The site on the glutamine amidotransferase domain of GMP synthase from Nitrososphaerota poses a problem of mixed chemistry. Leucine, isoleucine and aromatic side chains lie among arginines, asparagines and exposed backbone, so a binder has to cover nonpolar surface without leaving polar groups stranded. The candidate here is a 70-residue minibinder. All complexes described are models, and every binding outcome is a prediction drawn from them, not a measurement.

Target sequence: MLLLLDNGSIFTRQIADLLHAAGAIFRRVSPAELGPDDAARFDSYILSGRRRNDAAVNAFNSRIIRHALSRGKPLLGICYGAEIMALTLGGTIRRTGARRGYGSVRVHGDNPLCGGEVTVFESHSFEIARLAGPVVGLASSSACEHEMIHARGSKMYGTQFHPEMSDDGRGMIRRFLSV

Starting binder sequence: MSEEIRRIREILLRYLRRAEEEKRRIGAWPSPESKRAFEKTVDIVENHPDDLERLQEAYIELQFFVGDPD

The two are predicted to dock like this:
Amino acid sequence: MLLLLDNGSIFTRQIADLLHAAGAIFRRVSPAELGPDDAARFDSYILSGRRRNDAAVNAFNSRIIRHALSRGKPLLGICYGAEIMALTLGGTIRRTGARRGYGSVRVHGDNPLCGGEVTVFESHSFEIARLAGPVVGLASSSACEHEMIHARGSKMYGTQFHPEMSDDGRGMIRRFLSV
Amino acid sequence: MSEEIRRIREILLRYLRRAEEEKRRIGAWPSPESKRAFEKTVDIVENHPDDLERLQEAYIELQFFVGDPD
């Protein structure tokens, strides 16, 4: 069973609709709706974006990321979800001007989710800056060096963009279901 | 003491030093959020020095609040 962790993104419904159409077995819940150990019962994870910084939400997402890494479970972090994945694994972020709209991303690292040049939707005001530990970059754009990240030796991926909001991106989510 | 704990503590101590300098320069905290972040970080560094999870929480809050000053 997949956990769709709803951190408060305005786009989480689009993720849920895609998962439902794909026949995935999943639950959509917020961090506030789960007990501290309930998330560990899931087989895989999608971490949504968010709108407000919240220390409890950060801690909850960080625990899931550490759990998924230690247990070899698939995880996809979207926007904030990718940022908190990078931070949990020792990387950094930086504040940028607000970015919103469609753009082109070049995939330069082999991965099971995508390749070549893809069109994605961006909506963020932070970006992943330095990577650390096992984390590597898989894709970049003219505006953002780390549009997609991966923890080597794991089934964990992160995207700075919102894959749920474009055709190429929705394809990435569908392929994530088979990781 | 793990190398990761030592590294994170060093980063947090650098942040605390810079935050105090900024407060002194301005004569006040830039915001209530900056004051809370500073006080929480002090508490974690002083009272939970070997607690990797709490140190990581402080690190994460620092990053979302100020970013890494590379």
């Amino acid at each position: 069973m997949l956990l769709l962790l709803d951190n408060g993104s305005i786009f989480t419904r689009q993720i849920a609709d895609l998962l439902h159409a794909a026949g995935a077995i999943f639950r959509r819940v917020s961090p506030a709706e789960l007990g501290p150990d309930d998330a560990a019962r899931f087989d895989s994870y999608i971490l949504s974006g968010r709108r407000r910084n919240d220390a409890a939400v950060n801690a909850f997402n960080s625990r899931i990321i550490r759990h998924a890494l230690s247990r070899g479970k698939p995880l996809l972090g979207i926007c904030y979800g990718a940022e908190i994945m990078a931070l949990t694994l020792g990387g950094t972020i930086r504040r940028t001007g607000a970015r919103r709209g469609y753009g082109s991303v070049r995939v330069h690292g082999d991965n099971p989710l995508c390749g070549g040049e893809v069109t994605v939707f961006e909506s963020h005001s932070f970006e992943i800056a330095r990577l650390a530990g096992p984390v590597v970059g898989l894709a970049s754009s003219s505006a953002c060096e780390h549009e997609m990240i991966h923890a080597r030796g794991s089934k964990m991926y992160g995207t700075q963009f919102h894959p749920e909001m474009s055709d190429d991106g929705r394809g990435m989510i569908r392929r994530f279901l088979s990781v | 003491m793990s190398e990761e704990i030592r590294r994170i503590r060093e980063i947090l101590l650098r942040y605390l030093r810079r935050a105090e300098e900024e407060k002194r320069r301005i004569g006040a905290w830039p915001s209530p959020e900056s004051k809370r972040a500073f006080e929480k970080t002090v508490d974690i560094v002083e009272n939970h020095p070997d607690d990797l999870e709490r140190l990581q929480e402080a690190y994460i809050e620092l990053q979302f609040f100020v970013g890494d000053p590379d």

The binder meets the target through its third helix and the loop after it. Each step makes one or more replacements in the best design so far and is compared with that design.

Step 1 changes Y to V at position 59 and F to Y at position 64, both in the third helix. Y59 hydrogen-bonds to the backbone of target G91, and F64 nestles among target R50, N58, Y80, L87, I93 and F126. The pair is predicted to be damaging and is dropped. Y64 keeps most of its neighbours and hydrogen-bonds to target E83, while V59 makes no lasting contact, probably because valine is short and has no side-chain donor.

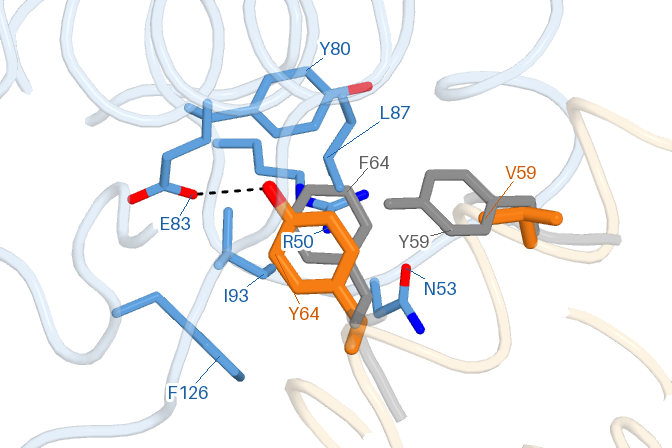
Y to V at 59 and F to Y at 64 near target Y80, E83, L87 and F126, with old side chains gray, new ones orange and target residues blue. These views use one predicted model apiece and draw its polar contacts as dashes; some don't hold up in repeat predictions, and the text doesn't count them.

Step 2 makes only the replacement of F to Y at position 64, in the same largely nonpolar pocket. This is predicted to be tolerated, with no real gain, so F64 stays. The ring again sits against target Y80, L87, I93 and F126, and its hydroxyl bonds to E83, which may only repay the cost of taking that hydroxyl out of water. By comparison, the loss in step 1 points to position 59.

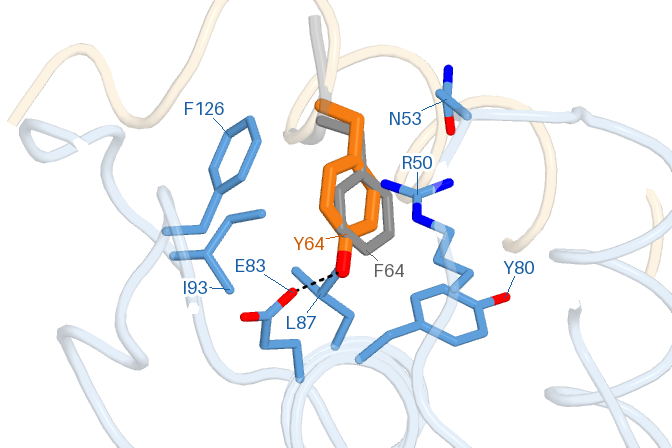
F to Y at 64, among target R50, Y80, E83, L87, I93 and F126.

Step 3 changes E to R at position 61, where the glutamate hydrogen-bonds to target N53 and N58 and rests against A55. The charge reversal is predicted to be damaging and is not kept. R61 only grazes target N53 and A55. Arginine cannot accept hydrogen bonds as a carboxylate does, which may explain the loss.

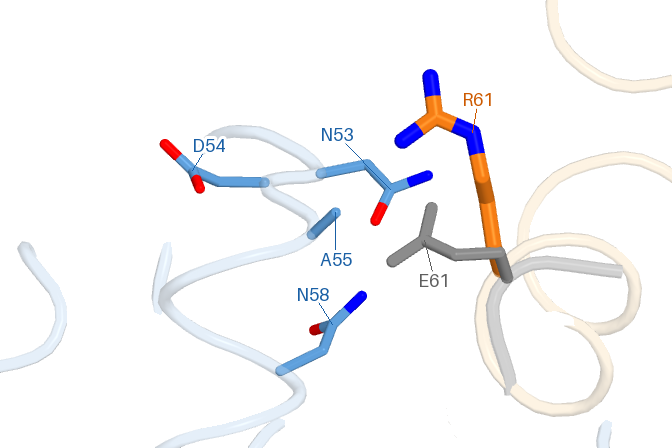
E to R at 61, beside target N53, A55 and N58.

Step 4 combines I to T at position 60 with Q to V at position 63. I60 lies against target N58, I84 and L87, while Q63 covers target L87, T92 and I93 and bonds to the I93 backbone. Together they are predicted to be severely damaging, and both are discarded. The binder can no longer be placed with confidence. Shrinking both side chains plausibly uncovers the surface around target L87, though neither can be blamed separately.

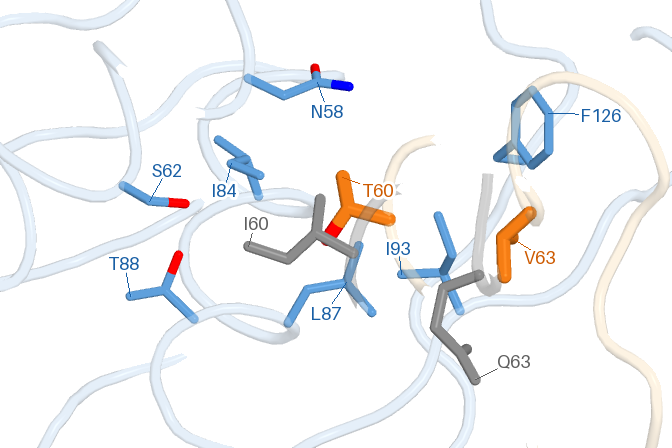
I to T at 60 and Q to V at 63, near target N58, I84, L87 and I93.

Step 5 changes Q to F at position 63, again removing the glutamine that lies over target L87, T92 and I93. The replacement is predicted to be advantageous and becomes part of the best design so far. F63 covers the same residues without the backbone hydrogen bond. Binder Y59 now also leans on target L87 and bonds to the G90 backbone, although E61 loses its bond to target N53. A broad nonpolar ring seems to suit this patch better than an amide.

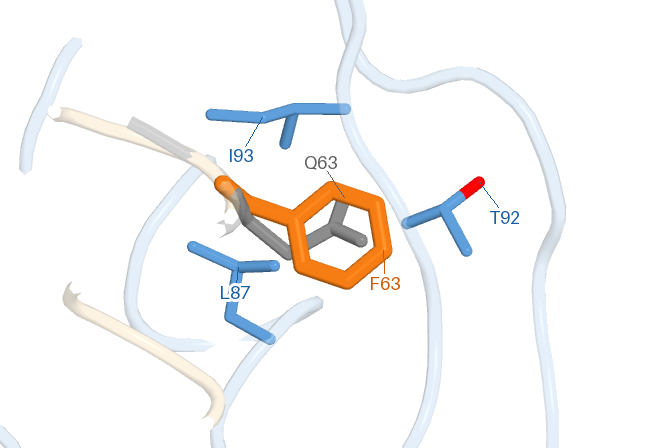
Q to F at 63, against target L87, T92 and I93.

Step 6 changes Y to K at position 59, whose tyrosine touches target L87 and the backbone of G90 and G91. Lysine is predicted to be damaging here, so Y59 remains. K59 still reaches backbone, at target L87 and G91, but the ring's packing is gone, as is the salt bridge from binder D68 to target R130. Hydrogen bonding alone appears not to replace a residue that also covers the leucine.

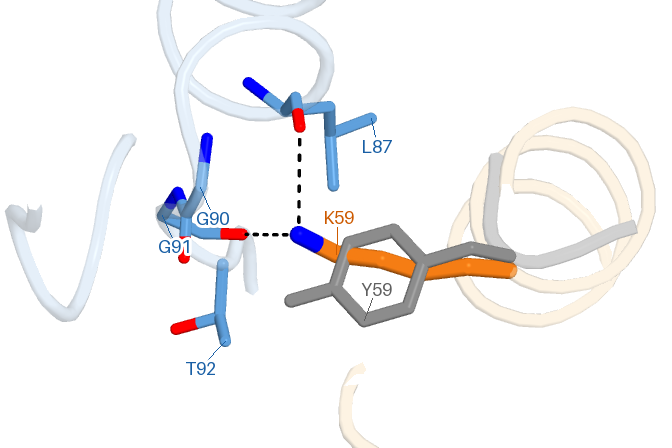
Y to K at 59, near target L87, G90 and G91.

Step 7 changes E to L at position 61, where the glutamate touches target A55 and bonds to N58. It is predicted to be strongly damaging and is set aside. L61 merely brushes target N53, A55 and N58. As with arginine, the likely trouble is the lack of a hydrogen-bond acceptor for this polar loop and helix edge.

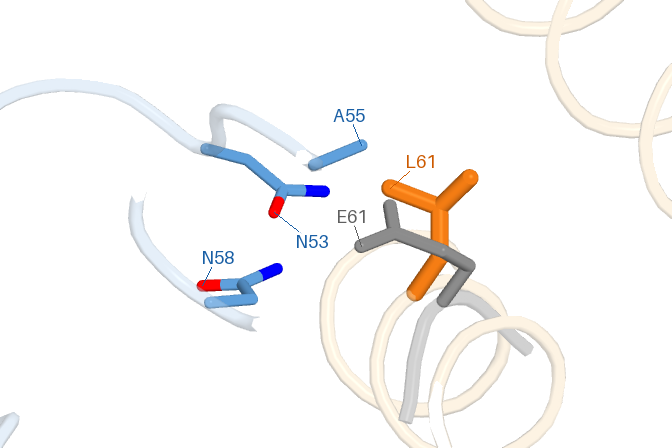
E to L at 61, beside target N53, A55 and N58.

Step 8 introduces F to W at position 63 and D to W at position 68. F63 rests on target L87, T92 and I93, and D68, in the terminal loop, pairs with target R130. The combination is predicted to be damaging, and neither is retained. W63 touches what phenylalanine did, while W68 finds no stable partner. The lost salt bridge is a plausible cause, but the larger ring at 63 could also contribute.

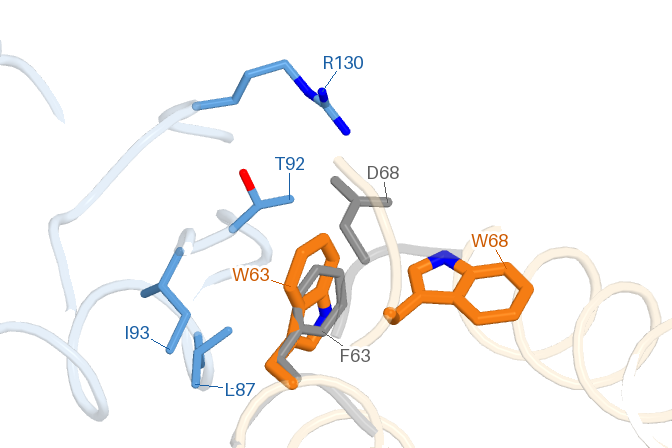
F to W at 63 and D to W at 68, with target L87, T92, I93 and R130.

Step 9 changes F to Y at position 63 and F to I at position 64. These neighbouring rings share target L87 and I93, with F64 also reaching Y80 and F126. The result is predicted to be very damaging, so both phenylalanines stay. No reliable bound arrangement emerges. Isoleucine may fill the pocket less well than a flat ring, but its effect cannot be separated from that of the new hydroxyl at 63.

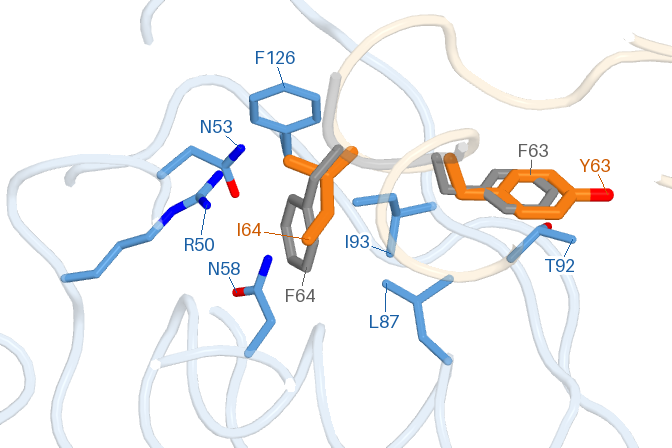
F to Y at 63 and F to I at 64, near target R50, L87, I93 and F126.

Step 10 pairs E to Q at position 53 with F to T at position 63. E53 forms a salt bridge with target R63, and binder F63 covers target L87, T92 and I93. This too is predicted to be heavily damaging and is abandoned. Q53 has no persistent contact, T63 no longer reaches target T92, and binder D68 loses target R130. Both the missing charge and the reduced coverage could matter.

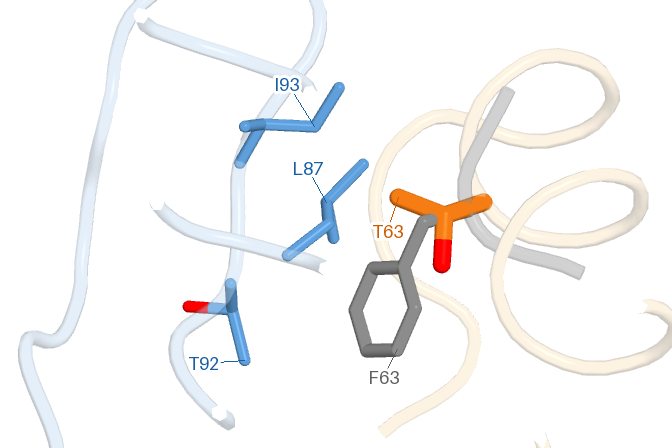
F to T at 63, against target L87, T92 and I93.

Step 11 changes Y to N at position 59 and F to D at position 64, removing the ring on target L87 and the ring in the Y80 and F126 pocket. Predicted to be severely damaging, the pair goes no further. The model gives no trustworthy placement. A carboxylate among nonpolar groups and near target E83 would probably be costly, and asparagine at 59 may add to the loss.

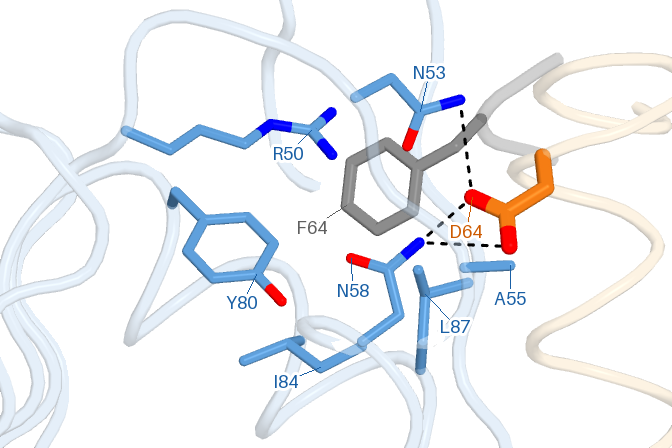
F to D at 64, near target R50, N58, Y80 and L87.

Step 12 changes I to M at position 60, which sits against target N58, I84 and L87. The replacement is predicted to be strongly damaging, and I60 is kept. M60 touches the same residues plus target S62, so the contacts do not explain the result. Perhaps this spot needs isoleucine's compact, branched shape.

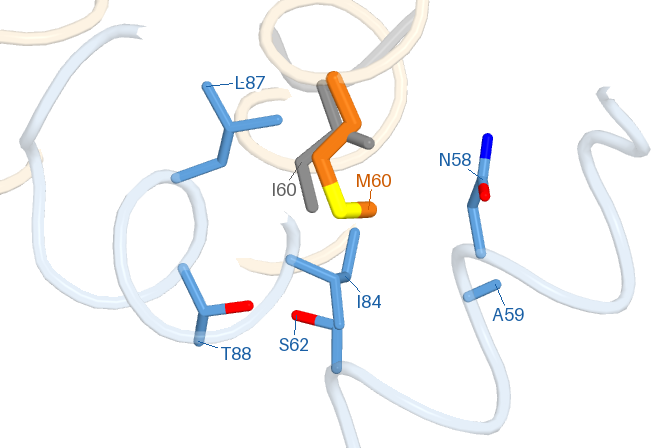
I to M at 60, among target N58, S62, I84 and L87.

Step 13 changes K to R at position 40, a second-helix residue with no regular target contact. It is predicted to be tolerated, making no clear difference, and is not adopted. R40 is equally unengaged and carries the same charge, which probably accounts for the result.

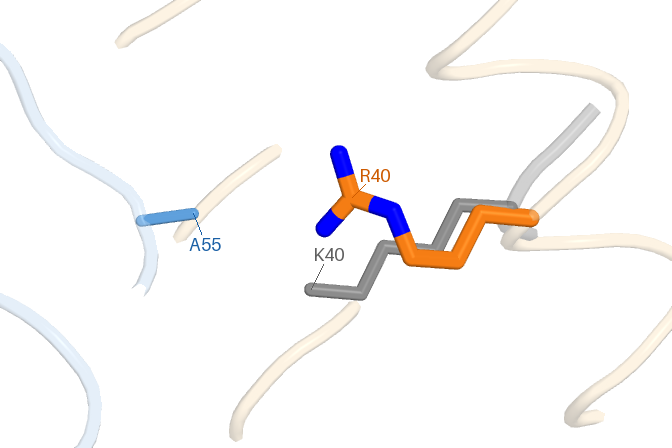
K to R at 40, shown with target A55.

Step 14 makes E to D at position 4 and Q to T at position 56. E4, in the first helix, just skims target R66. Q56, in the third, lies against and bonds to R66, and also bonds to the backbone of target T88. The pair is predicted to be neutral and is left behind. D4 is out of contact, while T56 keeps a bond to R66 and packs against T88, apparently an even exchange.

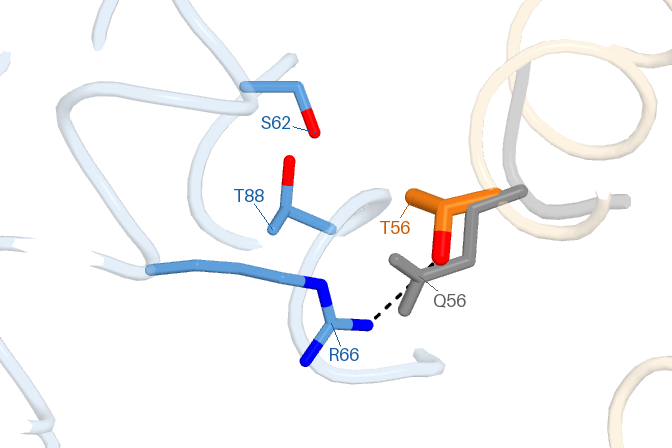
Q to T at 56, near target S62, R66 and T88.

Step 15 combines I to T at position 11 with Q to L at position 56. I11, in the first helix, has no consistent target contact, and Q56 bonds to target R66 and T88. These replacements are predicted to be highly advantageous, and both are carried forward. T11 remains off the interface, while L56 gives up the hydrogen bonds and rests on T88. Nonpolar packing may be worth more here than exposed polar bonds, but an indirect effect of T11 cannot be excluded.

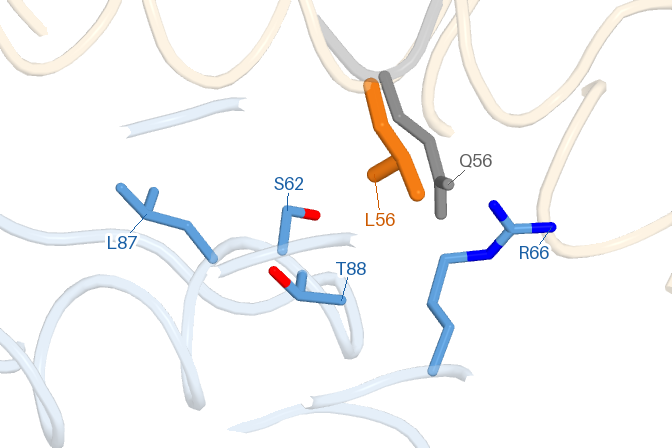
Q to L at 56, near target S62, R66, L87 and T88.

Step 16 changes E to D at both positions 33 and 57. E33, in the second helix, has no lasting target contact, and E57 touches target A59. The shorter acids are predicted to be tolerated without benefit, so the glutamates remain. D33 stays unengaged, and D57 trades A59 for a salt bridge with target R63. That arginine already pairs with binder E53, so another acid may add little.

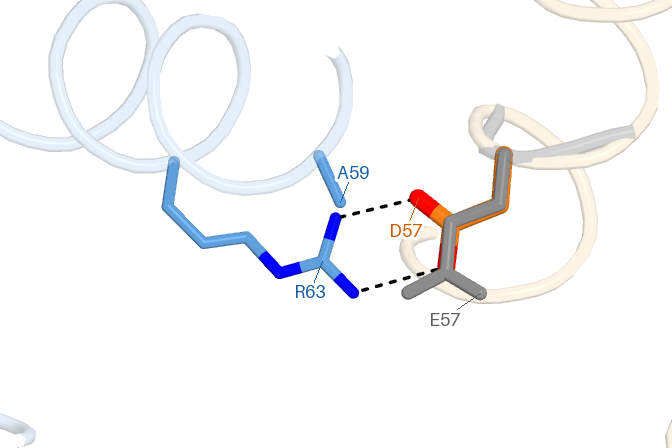
E to D at 57, beside target A59 and R63.

The best design overall comes from step 15. It carries I to T at position 11, Q to L at position 56 and Q to F at position 63, and is predicted to bind far better than the start, with a confidently modelled interface.

Final binder sequence: MSEEIRRIRETLLRYLRRAEEEKRRIGAWPSPESKRAFEKTVDIVENHPDDLERLLEAYIELFFFVGDPD

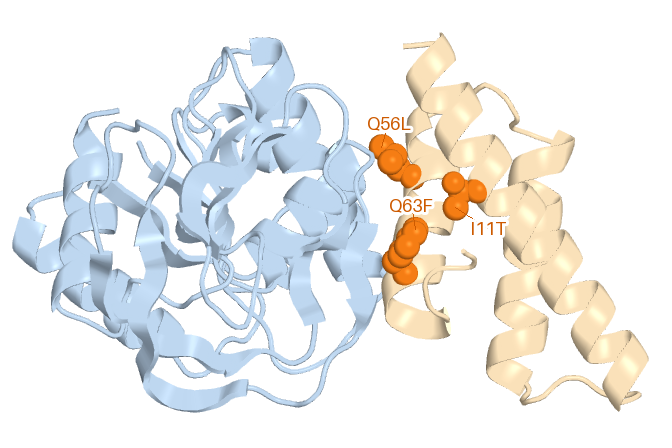
The final complex, with the target pale blue, the binder pale orange and side chains that differ from the start as orange spheres.

For this target, the predictions favor a helix that surrounds target L87 with well-fitted nonpolar side chains: isoleucine at binder position 60, phenylalanine at 63 over target T92 and I93, and phenylalanine or tyrosine at 64 in the Y80 and F126 pocket. Position 59 does best with tyrosine, which both packs and bonds to backbone. Leucine at 56 against target T88 is favored, though seen only alongside threonine at 11.

Around that core, the models favor keeping acids at binder 53 and 68, opposite target R63 and R130, although neither was varied alone. Glutamate at 61 outperforms arginine and leucine, even though it shows no steady contact in the final model. They argue against methionine at 60, valine or lysine at 59, and combinations that put small or charged residues in place of the core side chains.